Designing a minibinder for a Pseudomonas DUF6957 protein

The surface our binder covers on this DUF6957 domain-containing protein from Pseudomonas combines strands, two helices and loops rich in aromatic and basic side chains. The binder has 66 residues in three helices, with a long loop between the second and third. All structures and outcomes here are computed predictions, not assay results.

Target: MYCQRLFEWNSKKSKQPTSSSPPLESHALDLEKTQEALIHIAQTRFPNKGFCIVQQWTIVRGIASDADLTKIHVHGHLSLFVFAEKVILDSRGRFDYGNWVRSAMAISFQDGFLFETKNTVYVLAGDGDEKSASLAAILSLYQ

Starting binder: MNDSDDEADRRFFRALRRNPDSGDWGFLVRFWRRIRASRRRGERYGSFDDYDFDDEFWRLRRALRQ

A model of the two together, with the target as the first chain:
């Protein structure tokens, strides 16, 4: 289910469907080299921020009024969250392998797999999903 | 701590009921159960990045309510 309401994501138009292929068709990446490549990308693109490689992830778009979306954008955020069932590696040792994790509200989401929050880049590995829900309902998980 | 857990449950499910077009309630409930289980184990923040949930995030959340 593709979401047309990714407010800032869509307006930035991060359009790098780079080439022709199924999701990691690239010969540059296999499973183990994918993890090493993902680490390198995260450290290069976000050198001053921790990263957390996750699998079985779900991006959740928070549905909200235009007024609320404007407030979110003014504070530098997107109404996006990621929930993942399986942490692979957390660069700051906050989570163990196999833990589940939930993110704060995104600051950016780049290239379809670099989900940035204020203090963490969640590197989305493998297959995932995307859902929508009311922003108020999502925020109720953060009581 | 039971009263606090019961109140948190009531707030969560009230938020779902007040937002009936919130989509996949099963997904949200599944993660709510995990959050509660983590709290029963004494994990203050569960499996989430508490460095991202600083005063700035909570100020934004408050601004979205009012």
């Amino acid at each position: 289910m593709y979401c047309q309401r990714l407010f800032e994501w869509n307006s930035k138009k991060s359009k790098q469907p780079t080439s022709s292929s199924p999701p990691l068709e690239s010969h540059a990446l296999d499973l183990e080299k994918t993890q090493e490549a993902l680490i390198h990308i995260a450290q290069t693109r976000f050198p001053n921020k921790g990263f957390c490689i996750v699998q079985q992830w779900t991006i959740v778009r928070g549905i909200a009024s235009d007024a609320d979306l404007t407030k979110i954008h003014v504070h530098g955020h997107l109404s996006l969250f990621v929930f993942a069932e399986k942490v692979i590696l957390d660069s700051r040792g906050r989570f163990d392998y196999g833990n589940w994790v939930r993110s704060a509200m995104a600051i950016s989401f780049q290239d379809g797999f670099l989900f940035e929050t204020k203090n963490t880049v969640y590197v989305l590995a493998g297959d995932g999903d995307e859902k929508s829900a009311s922003l108020a309902a999502i925020l109720s998980l953060y009581q | 701590m039971n009263d606090s857990d019961d109140e948190a449950d009531r707030r969560f499910f009230r938020a779902l009921r007040r937002n009936p077009d919130s989509g996949d309630w099963g997904f949200l409930v599944r993660f709510w159960r995990r959050i509660r289980a983590s709290r029963r184990r004494g994990e203050r923040y569960g499996s989430f990045d508490d460095y991202d949930f600083d005063d700035e995030f909570w100020r934004l959340r408050r601004a979205l309510r009012q």

Each round mutates the binder and compares it with the baseline, the best design so far.

Round 1. Is p.Asp49Glu/p.Glu56Trp a stronger binder than the baseline, or a weaker one? Result: Neither; predicted binding is equivalent, and the baseline stays. In the long loop, Glu49 keeps the salt bridge to target Arg94 and adds Arg92, but loses Phe95 and Thr120. Binder Trp56 trades a salt bridge with target Lys118 for packing against Ile72, His75 and His77. Gains and losses may cancel.

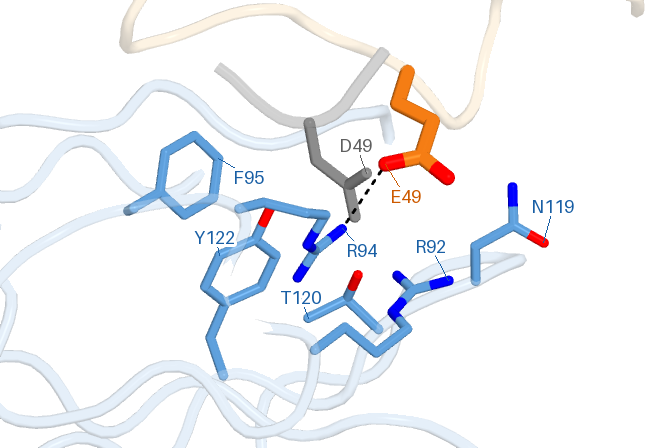
p.Asp49Glu near target Arg92, Arg94 and Thr120, with the old side chain gray, the new one orange and target residues blue. In every panel, a dashed line is a polar contact in that particular model; the text goes by what most predictions agree on, which may be fewer bonds.

Round 2. Does p.Phe31Val/p.Arg61Val weaken the interaction? Result: No, the predicted interaction tightens, and both mutations enter the baseline. In helix 2, Val31 keeps target Phe83 and exchanges Trp100 for Leu141, while binder Ile35 picks up Trp100. In helix 3, Val61 rests against target Leu139, whose backbone now hydrogen-bonds to binder Arg65 instead of Arg61. Compact hydrophobic residues may let the helices settle better, though neither mutation is tested alone.

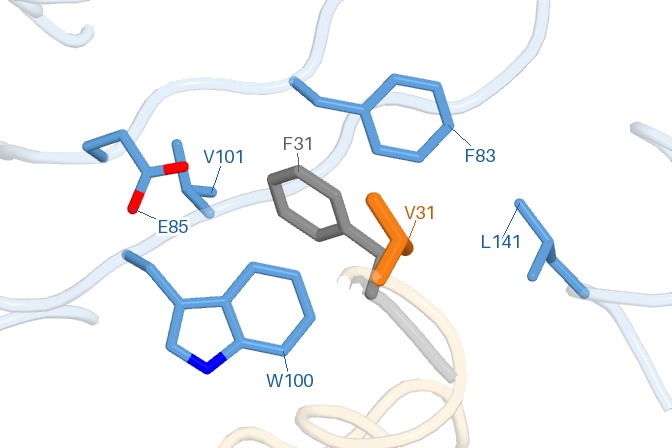
p.Phe31Val beside target Phe83, Trp100 and Leu141.

Round 3. Would p.Leu60Val/p.Val61Phe be worth keeping? Result: No, predicted binding declines. Binder Leu60 spans target His75, His77 and Met105, whereas valine reaches only His75. Phe61 finds no partner beyond target Leu139. The shorter reach at position 60 is a plausible cost.

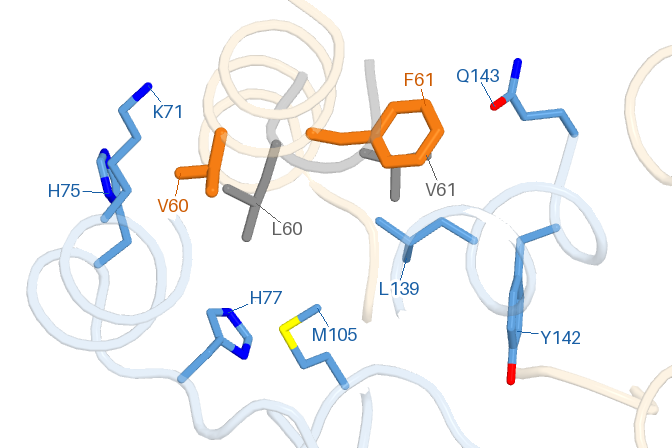
p.Leu60Val/p.Val61Phe near target His75, His77, Met105 and Leu139.

Round 4. Can we order p.Phe27Tyr/p.Glu56Tyr/p.Ala63Asp without worrying about losing binding? Result: Yes, binding is expected to hold steady, so the baseline stands. Binder Tyr27 covers the same target residues as phenylalanine: Thr58, Val60, Phe83 and Lys131. Binder Tyr56 leans on target His75 and His77, while Asp63 has no lasting partner. Again, an aromatic at position 56 brings contacts without evident benefit.

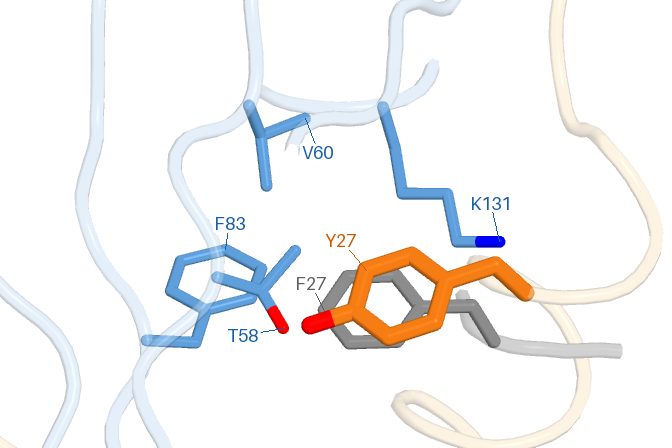
p.Phe27Tyr against target Thr58, Val60, Phe83 and Lys131.

Round 5. Is p.Arg34Asn/p.Arg65Ser stronger or weaker than the baseline? Result: Weaker, by prediction, and we discard it. In helix 2, Asn34 still touches target Trp100 but reduces the salt bridge with Glu85 to a hydrogen bond. Binder Ser65 loses arginine's hydrogen bonds to the backbone of target Leu139 and Tyr142 and offers nothing in return. Either loss could matter.

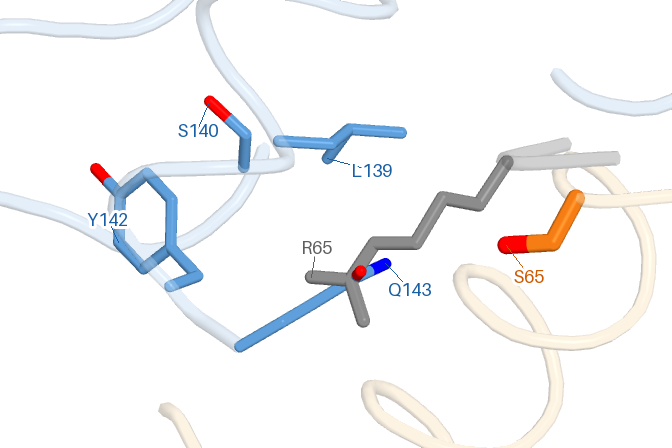
p.Arg65Ser near target Leu139 and Tyr142.

Round 6. Does p.Leu16His/p.Leu28Ile weaken the interaction? Result: Yes, the model predicts weakening, so both leucines stay. Yet binder His16 gains a hydrogen bond to target Ser140, and binder Ile28 sits more firmly against target Ala133, Ala137, Ile138 and Leu141. Meanwhile, binder Ala8 and Arg11 lose target Gln143. Local gains may come at the price of shifting helix 1.

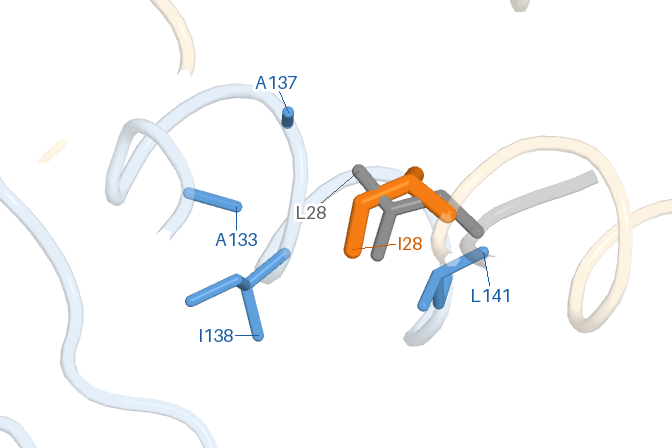
p.Leu28Ile facing target Ala133, Ala137, Ile138 and Leu141.

Round 7. Is p.Asn19Thr/p.Trp58Phe worth adopting? Result: No, computed binding falls. In the first loop, Thr19 touches target Ala136 in place of Ser134. In helix 3, Trp58 lies against target Tyr142 and Gln143, but phenylalanine only grazes Tyr142. The smaller ring may leave this patch poorly covered.

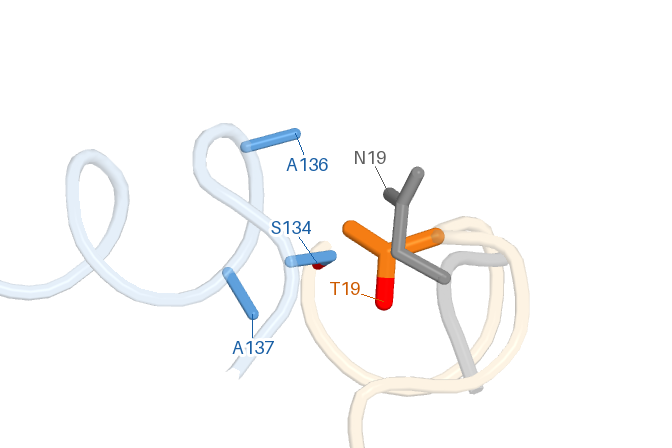
p.Asn19Thr near target Ser134 and Ala136.

Round 8. Can we order p.Tyr45Phe/p.Tyr51Phe without losing binding? Result: No, predicted binding drops, and the baseline stays. Binder position 45 has no stable target contact either way. Binder Phe51 keeps its backbone hydrogen bond to target Asn119 and shifts its packing to Arg94. Helix 3 sheds some contacts, but those at the mutated sites do not explain the drop.

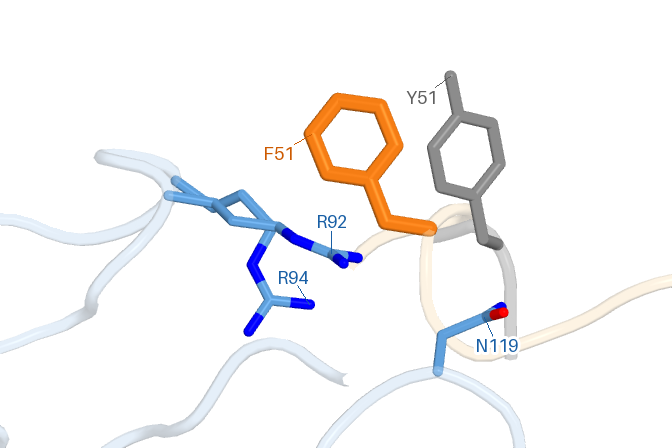
p.Tyr51Phe near target Arg94 and Asn119.

Round 9. Is p.Leu64Lys/p.Arg65Phe the stronger binder or the weaker? Result: Neither; it is predicted to bind equivalently and is not adopted. Binder Lys64 gives up packing on target Lys71, Ile72 and Leu139 and forms a salt bridge with Asp68. Binder Phe65 loses arginine's hydrogen bonds but covers target Leu135, Ala136 and Leu139, perhaps taking over the hydrophobic role.

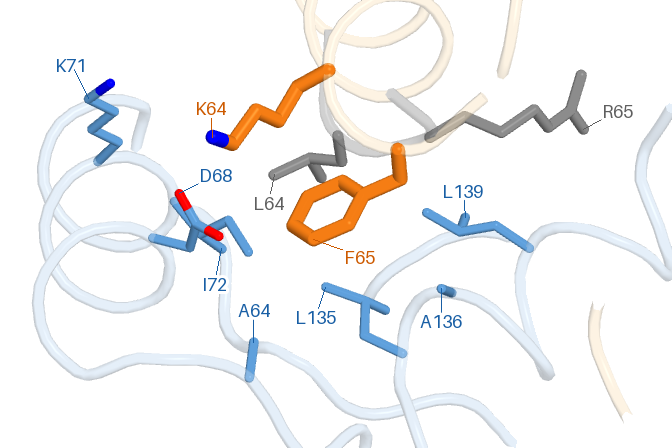
p.Leu64Lys/p.Arg65Phe near target Asp68, Ile72, Leu135 and Leu139.

Round 10. Does p.Tyr45Asn/p.Asp52Glu weaken the interaction? Result: No, it tightens in the prediction, and this pair joins the baseline. Binder Asp52 already hydrogen-bonds to target Thr117. Glutamate, one carbon longer, keeps that bond and also reaches Thr120, Tyr122 and the Ala104 backbone. Binder Asn45 only brushes target Phe95, Asn99 and Trp100. A carboxylate well surrounded by donors is the likelier explanation, though the pair is not separated.

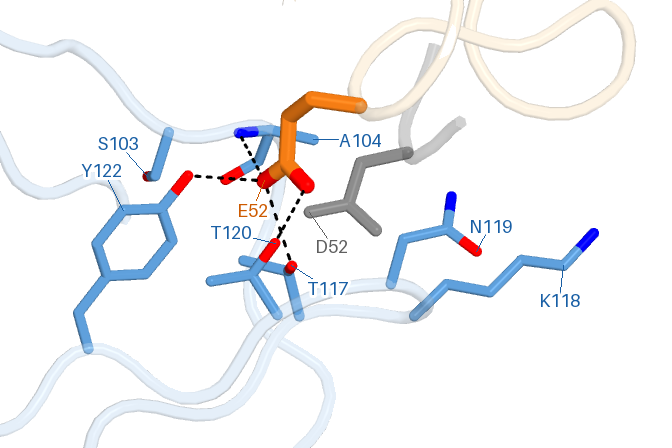
p.Asp52Glu among target Ala104, Thr117, Thr120 and Tyr122.

Round 11. Would p.Arg11Tyr/p.Trp58Met be worth keeping? Result: No, modelled binding declines. In helix 1, Tyr11 touches target Ser140 and Gln143 but lacks arginine's hydrogen bond to Gln143. Binder Met58, like phenylalanine earlier, hardly meets target Tyr142. Both results suggest that tryptophan's broad ring is useful.

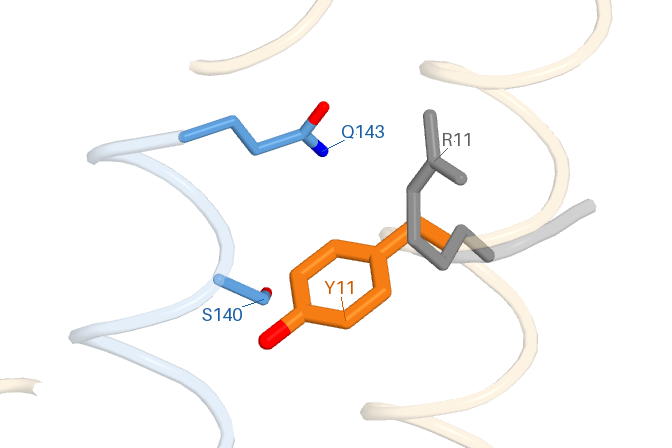
p.Arg11Tyr beside target Ser140 and Gln143.

Round 12. Can we order p.Ser22Leu/p.Asp49Arg/p.Tyr51Gly without losing binding? Result: Yes, binding is predicted to improve, and all three enter the baseline. Binder Leu22 touches target Ser134, as serine does. Binder position 49, by now without a steady partner, gains none, and Gly51 surrenders tyrosine's hydrogen bonds to target Arg92 and Asn119. However, binder Asn45 now hydrogen-bonds to target Trp100 and Arg102. Glycine's flexibility may let the loop reseat, but the credit cannot be assigned.

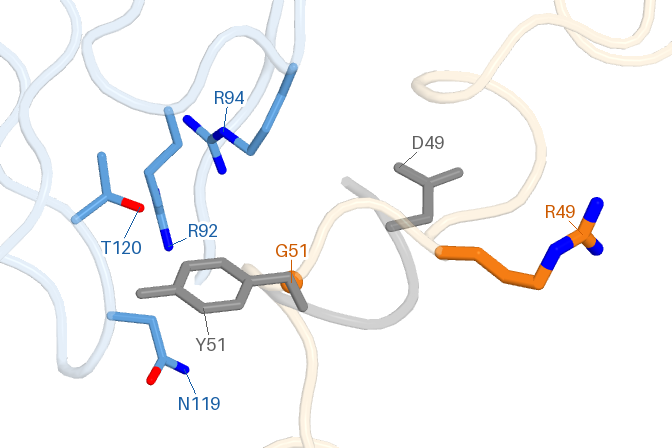
p.Asp49Arg/p.Tyr51Gly near target Arg92, Arg94 and Asn119.

Round 13. Is p.Glu52Phe/p.Phe53Tyr stronger or weaker than the baseline? Result: Far weaker, by prediction, and we discard it. Binder Phe52 cannot reproduce glutamate's hydrogen bonds, and binder Tyr53 loses phenylalanine's seat on target Arg102, Ser103, Ala104 and Tyr142. Neither holds a stable contact, suggesting that this stretch of loop comes away.

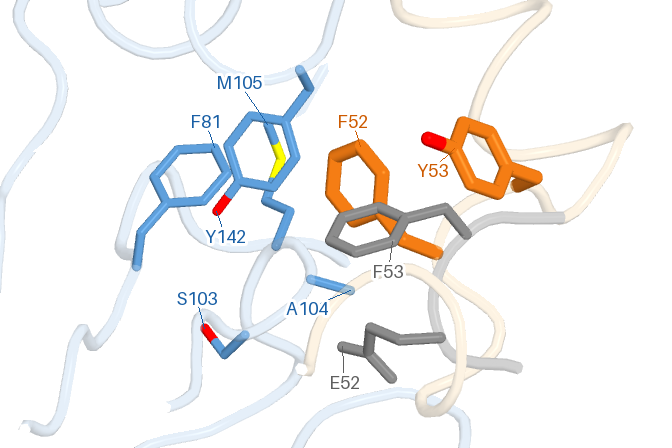
p.Glu52Phe/p.Phe53Tyr near target Ser103, Ala104 and Tyr142, with the old binder laid onto the new pose.

Round 14. Does p.Ala15Phe/p.Leu64Ile weaken the interaction? Result: Yes, predicted binding falls sharply, and the baseline stands. In helix 1, Phe15 presses on target Ala136, Ala137 and Ser140, while binder Ala8 and Asn19 lose their hydrogen bonds. Binder Ile64 keeps target Ile72, Leu135 and Leu139 but loses Asp68 and Lys71. The ring may crowd helix 1, and isoleucine's branching may fit less well.

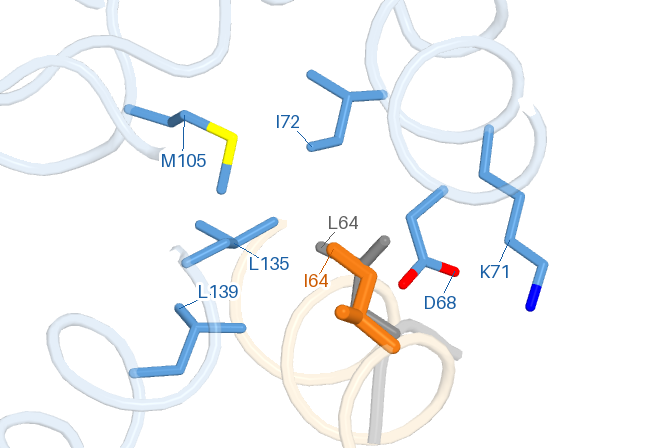
p.Leu64Ile near target Asp68, Lys71, Ile72 and Leu139.

Round 15. Is p.Asn19Tyr/p.Glu52Asn worth adopting? Result: No, computed binding declines steeply. Binder Tyr19 touches target Ser134 and Ala136 but loses the hydrogen bond to Ser134. Binder Asn52, shorter and uncharged, abandons the site around target Thr117, Thr120 and Tyr122 and bonds to Arg94 instead. Polarity alone seems insufficient at position 52.

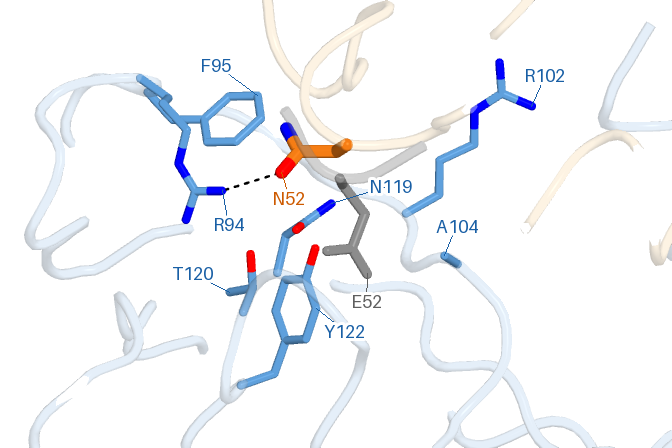
p.Glu52Asn near target Arg94, Ala104, Thr120 and Tyr122.

Round 16. Can we order p.Ala8Tyr/p.Leu64Phe without losing binding? Result: No, binding is expected to drop, so the baseline stays. Binder Tyr8 hydrogen-bonds to the backbone of target Leu141, but binder Trp32 loses Leu141 and Gln143. Binder Phe64 gains target Ala136 while losing Lys71 and Ile72. The added bulk may displace existing packing.

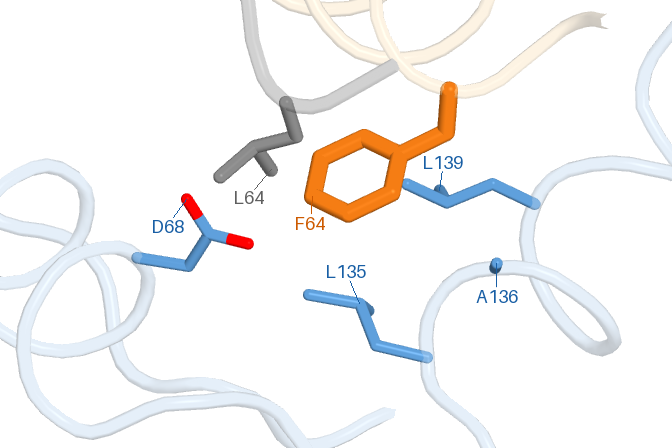
p.Leu64Phe near target Asp68, Leu135, Ala136 and Leu139, with the old binder laid onto the new pose.

Round 17. Is p.Ser38Ala/p.Phe53Arg a stronger binder or a weaker one? Result: A weaker one, in the prediction, and it is not kept. In helix 2, Ala38 lacks the hydroxyl that bonds to target Trp100. Binder Arg53 leaves phenylalanine's site and only skims target Lys118 and Asn119. A positive charge probably suits this basic neighborhood poorly.

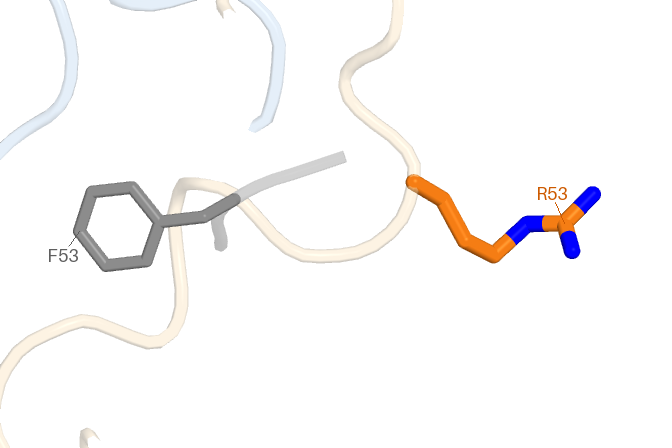
p.Phe53Arg, with the old binder laid onto the new pose and no target residue close enough to draw.

The best design comes from round 12 and carries p.Ser22Leu/p.Phe31Val/p.Tyr45Asn/p.Asp49Arg/p.Tyr51Gly/p.Asp52Glu/p.Arg61Val. It is predicted to bind far better than the starting design, with a confidently modelled interface.

Final binder: MNDSDDEADRRFFRALRRNPDLGDWGFLVRVWRRIRASRRRGERNGSFRDGEFDDEFWRLVRALRQ

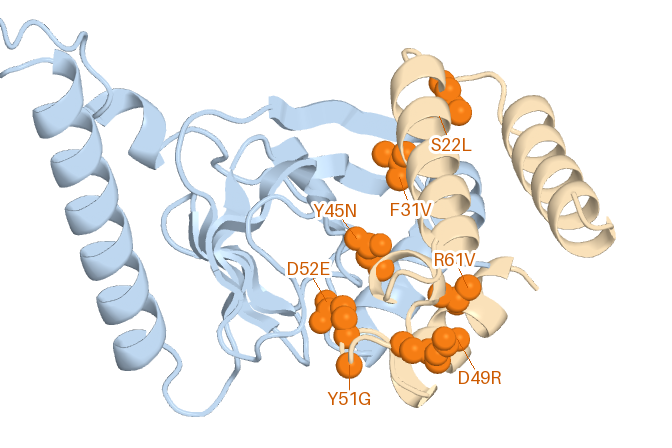
The final complex, with the target pale blue, the binder pale orange and side chains that differ from the start as orange spheres.

So what does this target want? Because mutations always come in groups, preferences at single positions are inferences. In the binder's long loop, the predictions favor Glu52 reaching target Thr117, Thr120 and Tyr122, Phe53 lying against Ala104 and Tyr142, and Asn45 bonding to Trp100 and Arg102.

In helix 2, they favor an aromatic at position 27, compact Val31 against target Phe83 and Leu141, Arg34 paired with Glu85, and Ser38 bonded to Trp100. In helix 3, they favor broad Trp58 at target Tyr142, Leu60 reaching Met105, and hydrophobic cover for Leu139, supplied by binder Leu64 with Arg65 bonding alongside. Binder Arg11 and Asn19 add hydrogen bonds to target Gln143 and Ser134.

The predictions argue against large rings at binder positions 8 and 15, smaller side chains at 58 and 60, and above all giving up Glu52. Extra contacts at a mutated site are no guarantee, since the rest of the binder may lose more than that site gains.